The target was a DUF4258 domain-containing protein from unclassified Euryarchaeota.

Target sequence: MLPFDIDEISIDVSKHFRNTWMRKWNWDQFDLREALREAYRVSRLGGMKWEVFVRKHGGKKLVIVYDAQTEEVFVITGAEG

Starting nanobody, numbered sequentially along the chain: QVQLQESGGGLVQAGGSLRLSCAASGTIDRIRIMGWYRQAPGKERELVASITSRGRTEYADSVKGRFTISRDNAKNTVYLQMNSLKPEDTAVYYCAVEVLYLTGLGSTEYYWGQGTQVTVSS

Co-folded model of the target and the binder:
Amino acid sequence: MLPFDIDEISIDVSKHFRNTWMRKWNWDQFDLREALREAYRVSRLGGMKWEVFVRKHGGKKLVIVYDAQTEEVFVITGAEG
Amino acid sequence: QVQLQESGGGLVQAGGSLRLSCAASGTIDRIRIMGWYRQAPGKERELVASITSRGRTEYADSVKGRFTISRDNAKNTVYLQMNSLKPEDTAVYYCAVEVLYLTGLGSTEYYWGQGTQVTVSS
Repeated sequence: MLPFDIDEISIDVSKHFRNTWMRKWNWDQFDLREALREAYRVSRLGGMKWEVFVRKHGGKKLVIVYDAQTEEVFVITGAEG
Repeated sequence: QVQLQESGGGLVQAGGSLRLSCAASGTIDRIRIMGWYRQAPGKERELVASITSRGRTEYADSVKGRFTISRDNAKNTVYLQMNSLKPEDTAVYYCAVEVLYLTGLGSTEYYWGQGTQVTVSS
């Protein structure tokens, strides 16, 4: 389960994630939120950093920073599989 | 690694207005909270107003309705519009920011400005 309310959270992305992974996957902001909504595995790496595994046209991993105090998520990078 | 440049303080008569500004520069991933604190002689430093990256504000009861905090995220700058100033608003006003660093496991650091004097005469 996601540690945040997917309908209330603010989602932003690094330039790297936008220009590399979102471009490669042809995702806009709606696609990203929906992928996170459908996360099948979530692991805390420590501190504010999490790994989120999603299935959207194949398996993908997102690395995020979740700021619970401001209710913000920042997607840092991704990977296939 | 973060520098804060405060401006806008000074001497003003009661009922007057001042606008404080504070610009943050340096190595900044994200500023999650910006705010203003004040300390009058012989008193503890107290929160005046704060504003989060999403625009949520908090005010001390003593300034509600008179002071307005705002921020310009593109310029990493926070403002405090102080209206209907009273002699009890006299204090050194400090800018503070909490920066979120996205590297490592995610961490926050607080930075403080040097302070700017606001003096309200009757």

All structures and binding effects described here came from computation, not from measurement.

Round 1 put threonine in place of the nanobody's Ser107, in CDR3, and predicted binding was essentially unchanged. Neither residue made a lasting contact with the target, so the extra methyl group apparently had little to act on. The starting sequence remained the best design so far.

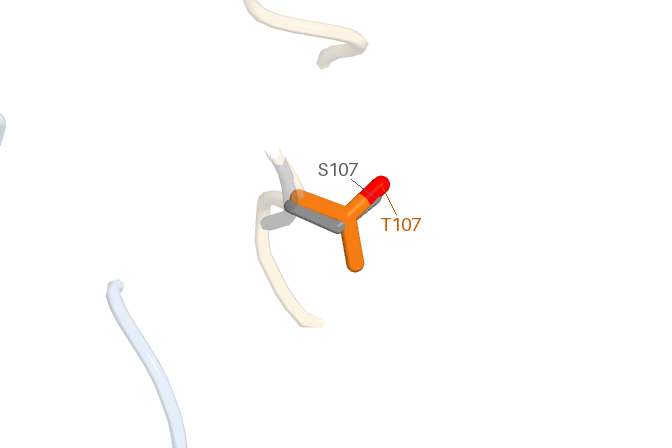
Ser107 to threonine, with no target residue near enough to draw; in the close-ups, old side chains are gray, new ones orange and target residues blue. Dashes in these pictures mark polar contacts in a single prediction; the text follows the consensus of the predictions, so the two can differ.

In round 2, tryptophan in place of Gly104 in CDR3 weakened predicted binding. The glycine had hydrogen-bonded through its backbone to the target's Lys49, whereas the variant could not be placed reliably on the target. A side chain may have crowded this spot or disturbed a backbone shape that glycine adopts easily. Glycine stayed.

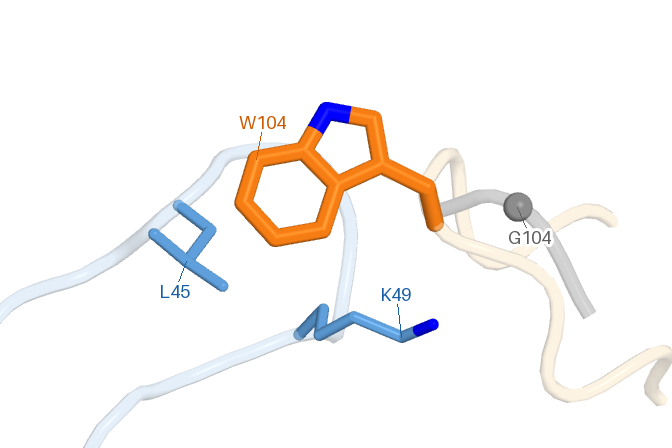
Gly104 to tryptophan, laid onto the earlier design's pose, with target residues Leu45 and Lys49.

Round 3 tried serine in place of Leu100, also in CDR3, and predicted binding fell sharply. Leucine had rested against the target's Met48 and Phe74, and without it the binding position became uncertain. A small polar side chain probably could not cover these greasy residues, and the mutation was dropped.

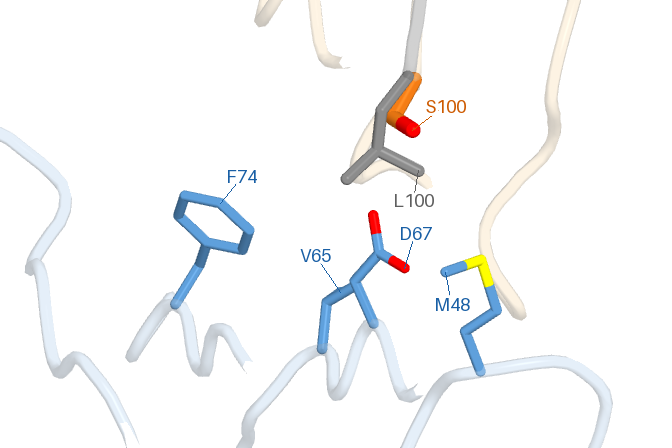
Leu100 to serine, laid onto the earlier design's pose, with target residues Met48, Val65, Asp67 and Phe74.

With glutamate in place of Tyr110 in round 4, predicted binding improved. This CDR3 position had no stable contact with the target before or after, so the contacts did not explain the gain. Glu110 was carried forward in the new best design so far.

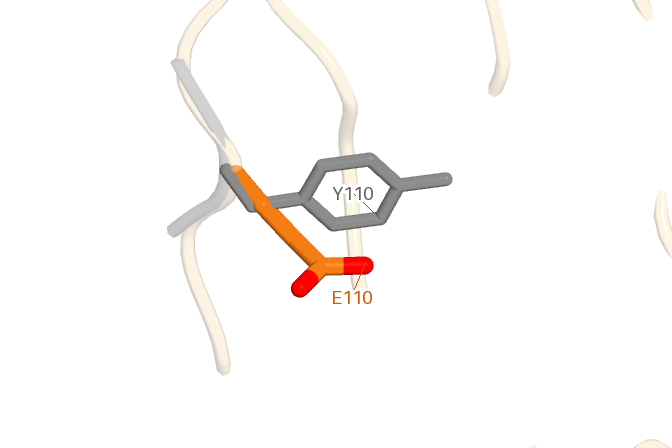
Tyr110 to glutamate, with no target residue close enough to show.

Round 5 combined two CDR1 mutations, lysine in place of Arg30 and leucine in place of Arg32, and predicted binding was much weaker. Arg30 had formed a salt bridge with the target's Asp12 and lain against Phe74. Arg32 had paired with Asp67 while touching and hydrogen-bonding to Gln69.

The variant had no trustworthy docked arrangement. Lysine keeps the charge but lacks arginine's flat, multi-donor tip, and leucine offers neither charge nor side-chain hydrogen bonds. Either could have been responsible, and both were discarded.

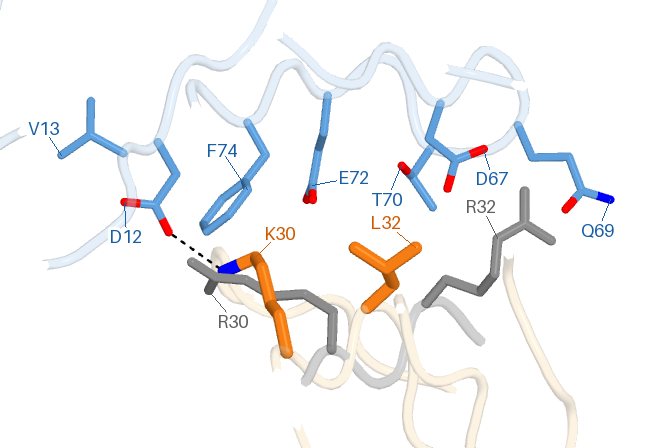
Arg30 to lysine and Arg32 to leucine, with target residues including Asp12, Asp67, Gln69 and Phe74.

Round 6 placed leucine at Ile33 in CDR1 and glutamate at Arg56 in CDR2, which greatly reduced predicted binding. Ile33 had only grazed the target's Gln69, and Arg56 its Glu71, yet the variant's placement was unreliable. A negative charge near Glu71 might have been repelled, but the two mutations could not be judged separately. Neither was kept.

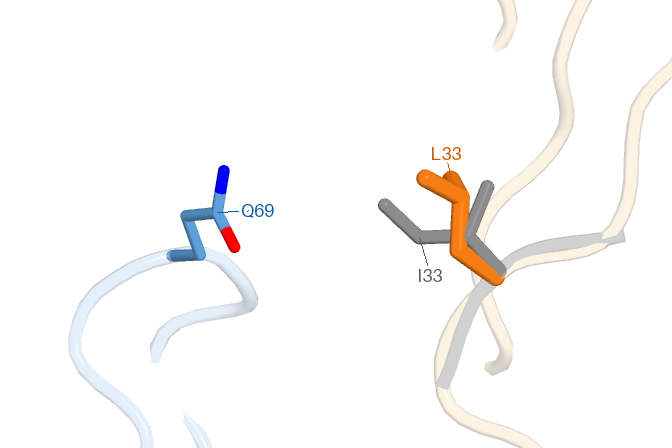
Ile33 to leucine, with target residue Gln69.

In round 7, glutamate in place of Arg54 in CDR2 made predicted binding far weaker. The arginine had hydrogen-bonded to the backbone of the target's Glu8 and Glu71, formed a salt bridge with Glu71, and leaned on Ser10 and Glu72. No dependable complex emerged for the variant, plausibly because a positive hydrogen-bond donor had given way to an acid among other acids. Arginine was retained.

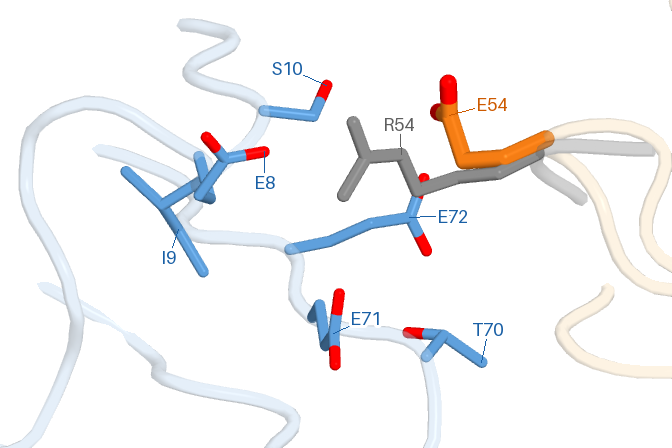
Arg54 to glutamate, laid onto the earlier design's pose, with target residues including Glu8, Ser10, Glu71 and Glu72.

Round 8 used asparagine in place of Arg54 together with tyrosine in place of Leu105 in CDR3. Predicted binding was again greatly reduced, and the docking was uncertain. Neutral asparagine is shorter than arginine and cannot make its salt bridge. Leu105 had sat against the target's Gly46 and made backbone-to-backbone hydrogen bonds with Met48 and Lys49, an arrangement a larger ring might disturb. The loss could not be assigned to either mutation, and the pair was set aside.

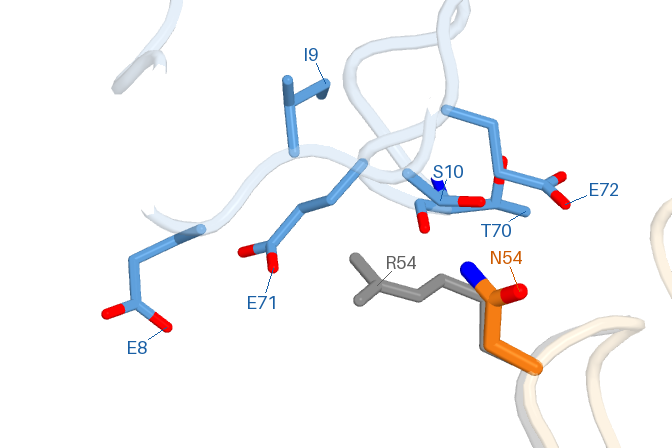
Arg54 to asparagine, laid onto the earlier design's pose, with target residues including Glu8, Ser10, Glu71 and Glu72.

Tyrosine in place of Leu100, in round 9, caused a large drop in predicted binding. Leucine's fit against the target's Met48 and Phe74 gave way to an unresolved binding mode. Since serine had also fared badly, the site seemed to need a nonpolar side chain of moderate size, and leucine stayed.

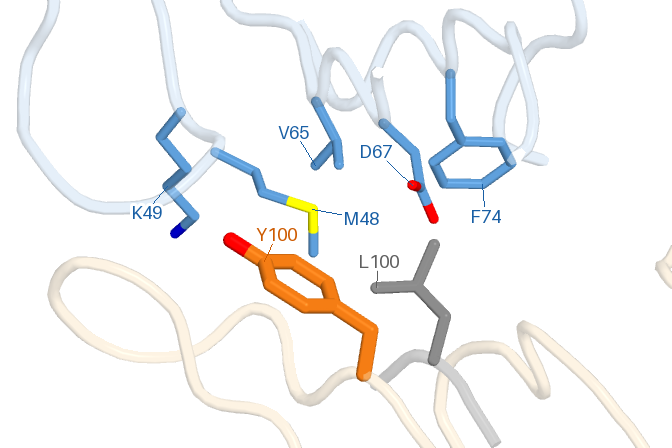
Leu100 to tyrosine, with target residues Met48, Lys49, Val65, Asp67 and Phe74.

Round 10 introduced alanine in place of Gly106 in CDR3, and predicted binding was much reduced. Glycine had merely brushed the target's Met48, but the variant could not be docked with any certainty. That faint contact hardly explained the loss, so perhaps the loop needed glycine's backbone freedom. Alanine was not adopted.

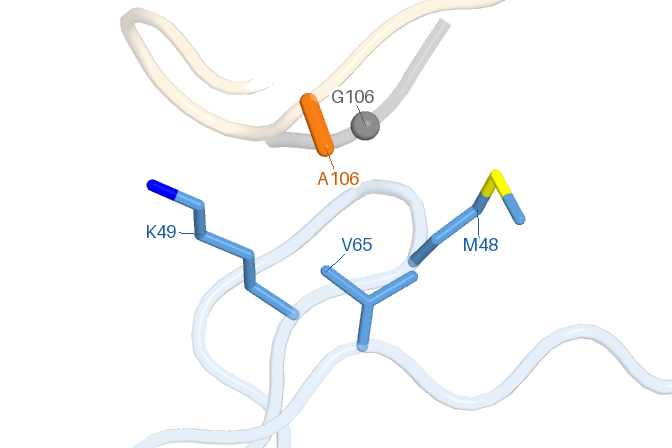
Gly106 to alanine, with target residues Met48, Lys49 and Val65.

In round 11, phenylalanine in place of Ile28 in CDR1 gave stronger predicted binding. Neither side chain engaged the target consistently, but the nanobody's Ile33 now settled against the target's Gln69. The ring may have acted indirectly by adjusting the loop. Phe28 joined Glu110 in the best design so far.

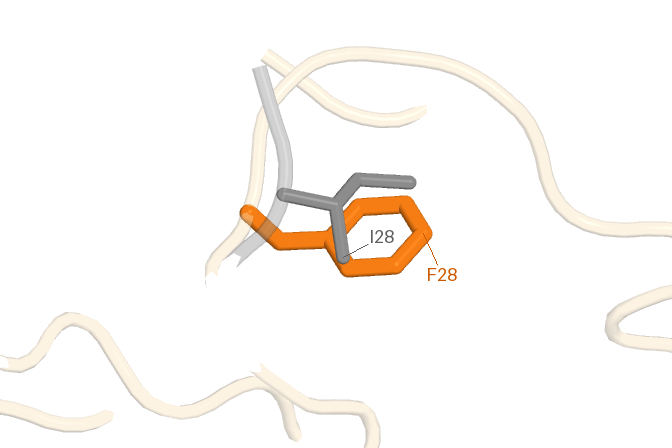
Ile28 to phenylalanine, with no target residue within drawing range.

Serine in place of Thr103 in CDR3 left predicted binding about the same in round 12. Neither residue held a contact with the target, which suggested that threonine's methyl group mattered little. The best design so far kept threonine.

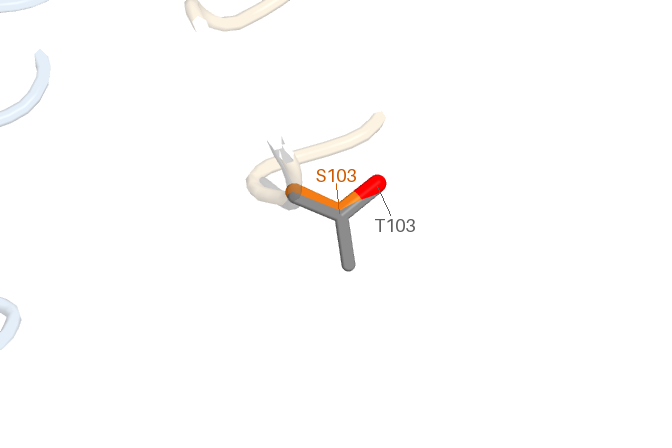
Thr103 to serine, with no target residue near enough to appear.

Round 13 paired serine in place of Leu102 with glutamine in place of Gly104, both in CDR3, and predicted binding was far weaker. Leu102 had covered the target's Val65, Phe74 and Ile76, while Gly104 had made its backbone hydrogen bond to Lys49. The variant found no convincing position. Losing hydrophobic cover and replacing the glycine were both plausible causes, and neither mutation was carried forward.

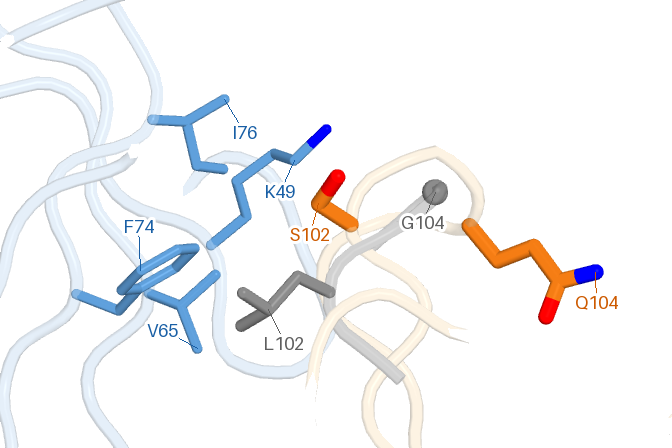
Leu102 to serine and Gly104 to glutamine, with target residues Lys49, Val65, Phe74 and Ile76.

Round 14 tested threonine in place of Arg56, which reduced predicted binding. In the best design so far, this arginine formed a salt bridge with the target's Glu71. Threonine made no lasting contact, and the nanobody's Ile33 also lost its hold on Gln69. Together with round 6, this suggested that a long, positive side chain suited the position, and arginine stayed.

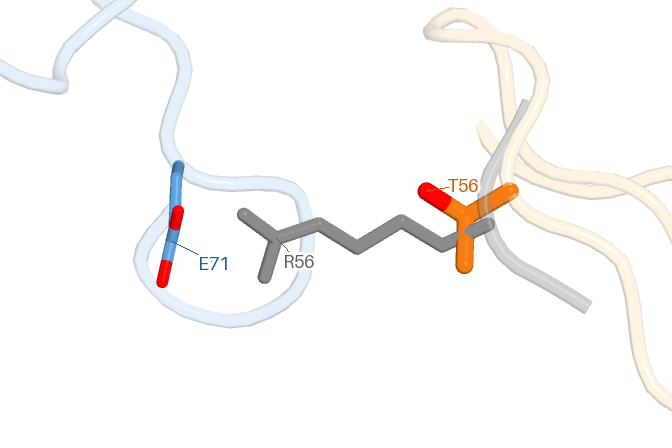
Arg56 to threonine, with target residue Glu71.

With aspartate in place of Glu98 in CDR3, round 15 gave weaker predicted binding. Glutamate had only just reached the target's Gln69, and the shorter aspartate had no stable contact. Elsewhere on the nanobody, Thr108 came to rest on the target's Met48, but Arg32 and Ile33 stopped pressing against Gln69, and Arg54 lost its salt bridge to Glu71. Glu98 may have helped position the loops, and it was retained.

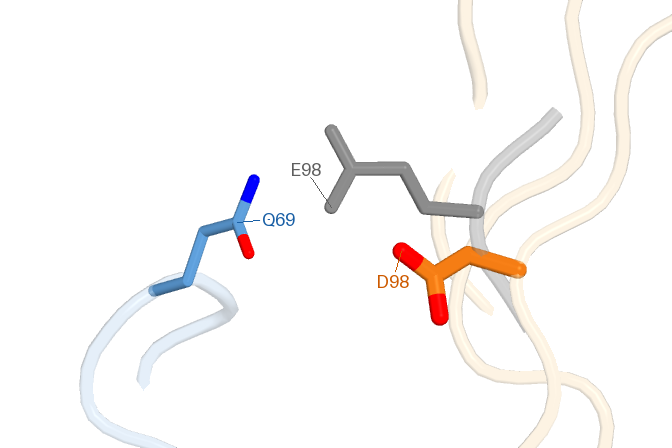
Glu98 to aspartate, with target residue Gln69.

Round 16 put phenylalanine in place of Leu102 and serine in place of Thr103, and predicted binding improved. Phe102 kept leucine's contacts with the target's Val65, Phe74 and Ile76 and added a hydrogen bond from its backbone to Lys49, which Ser103 lightly brushed. The nanobody's Arg30 gained a hydrogen bond to the backbone of the target's Val13, and Leu100 reached Val65. Meanwhile, Ile33 no longer rested on Gln69, and Leu105 lost its backbone bond to Lys49.

Serine alone had made little difference in round 12, so the likelier contributor was phenylalanine, whose broad ring could cover the hydrophobic patch more fully. A joint effect remained possible, and both mutations entered the best design so far.

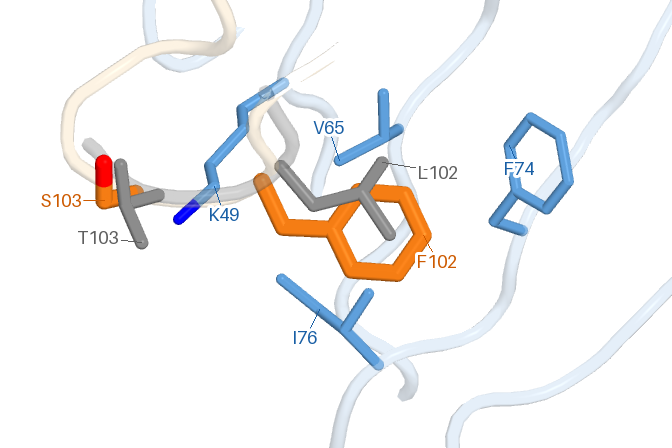
Leu102 to phenylalanine and Thr103 to serine, with target residues Lys49, Val65, Phe74 and Ile76.

In round 17, serine in place of Gly104 made predicted binding much weaker. The backbone hydrogen bond to the target's Lys49 survived, although the nanobody's Arg30 lost its bond to Val13. These contacts explained little of so large a loss. Every variant replacing Gly104 had fared worse, hinting that even a small side chain strained the loop, so glycine stayed.

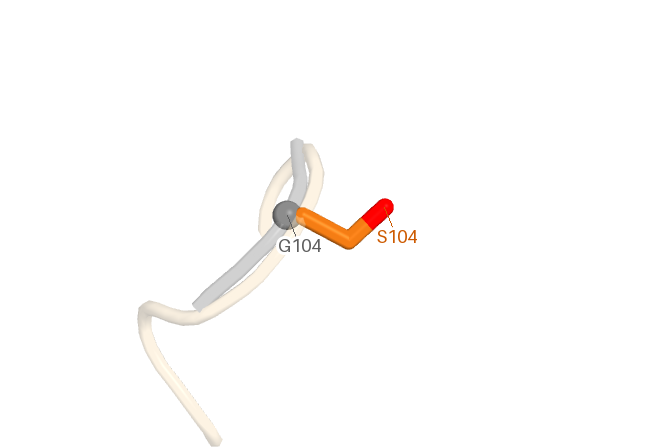
Gly104 to serine, with no target residue close enough to be drawn.

The best design overall came from round 16 and carried Phe28, Phe102, Ser103 and Glu110. Its predicted binding was far stronger than that of the starting nanobody, and its interface was modelled with confidence.

Final sequence: QVQLQESGGGLVQAGGSLRLSCAASGTFDRIRIMGWYRQAPGKERELVASITSRGRTEYADSVKGRFTISRDNAKNTVYLQMNSLKPEDTAVYYCAVEVLYFSGLGSTEEYWGQGTQVTVSS

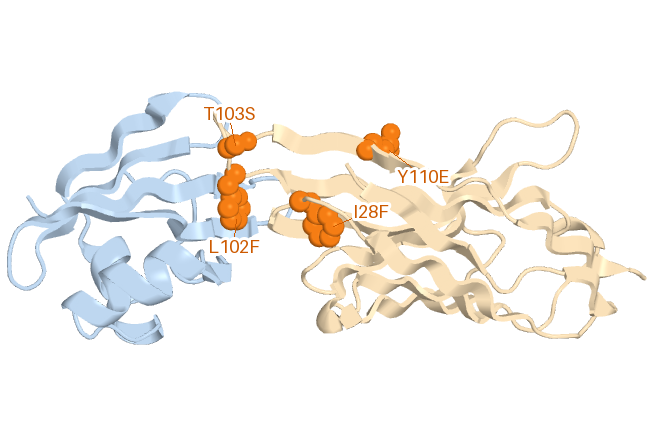
The whole final complex, with the target in pale blue, the nanobody in pale orange and the side chains that differ from the start as orange spheres.

Overall, the predictions favored hydrophobic CDR3 side chains over the target's Met48, Val65, Phe74 and Ile76, with leucine at binder position 100 and phenylalanine at 102. They also favored glycine at 104 and 106, flanking Leu105, in a loop whose backbone hydrogen-bonded to the target's Met48 and Lys49.

For the target's acidic residues, the preferred designs offered arginines: Arg30 for Asp12, Arg32 for Asp67, and Arg54, supported by Arg56, for Glu71. The binder's Ser53 added a hydrogen bond to Glu72, though it was never varied. Phe28 and Glu110 helped without lasting target contacts, and positions 103 and 107 tolerated swaps between serine and threonine.

The predictions argued against replacing those arginines, although Arg30 and Arg32 were only tested together. They also disfavored serine or tyrosine at 100, shortening Glu98, and adding side chains to the two glycines.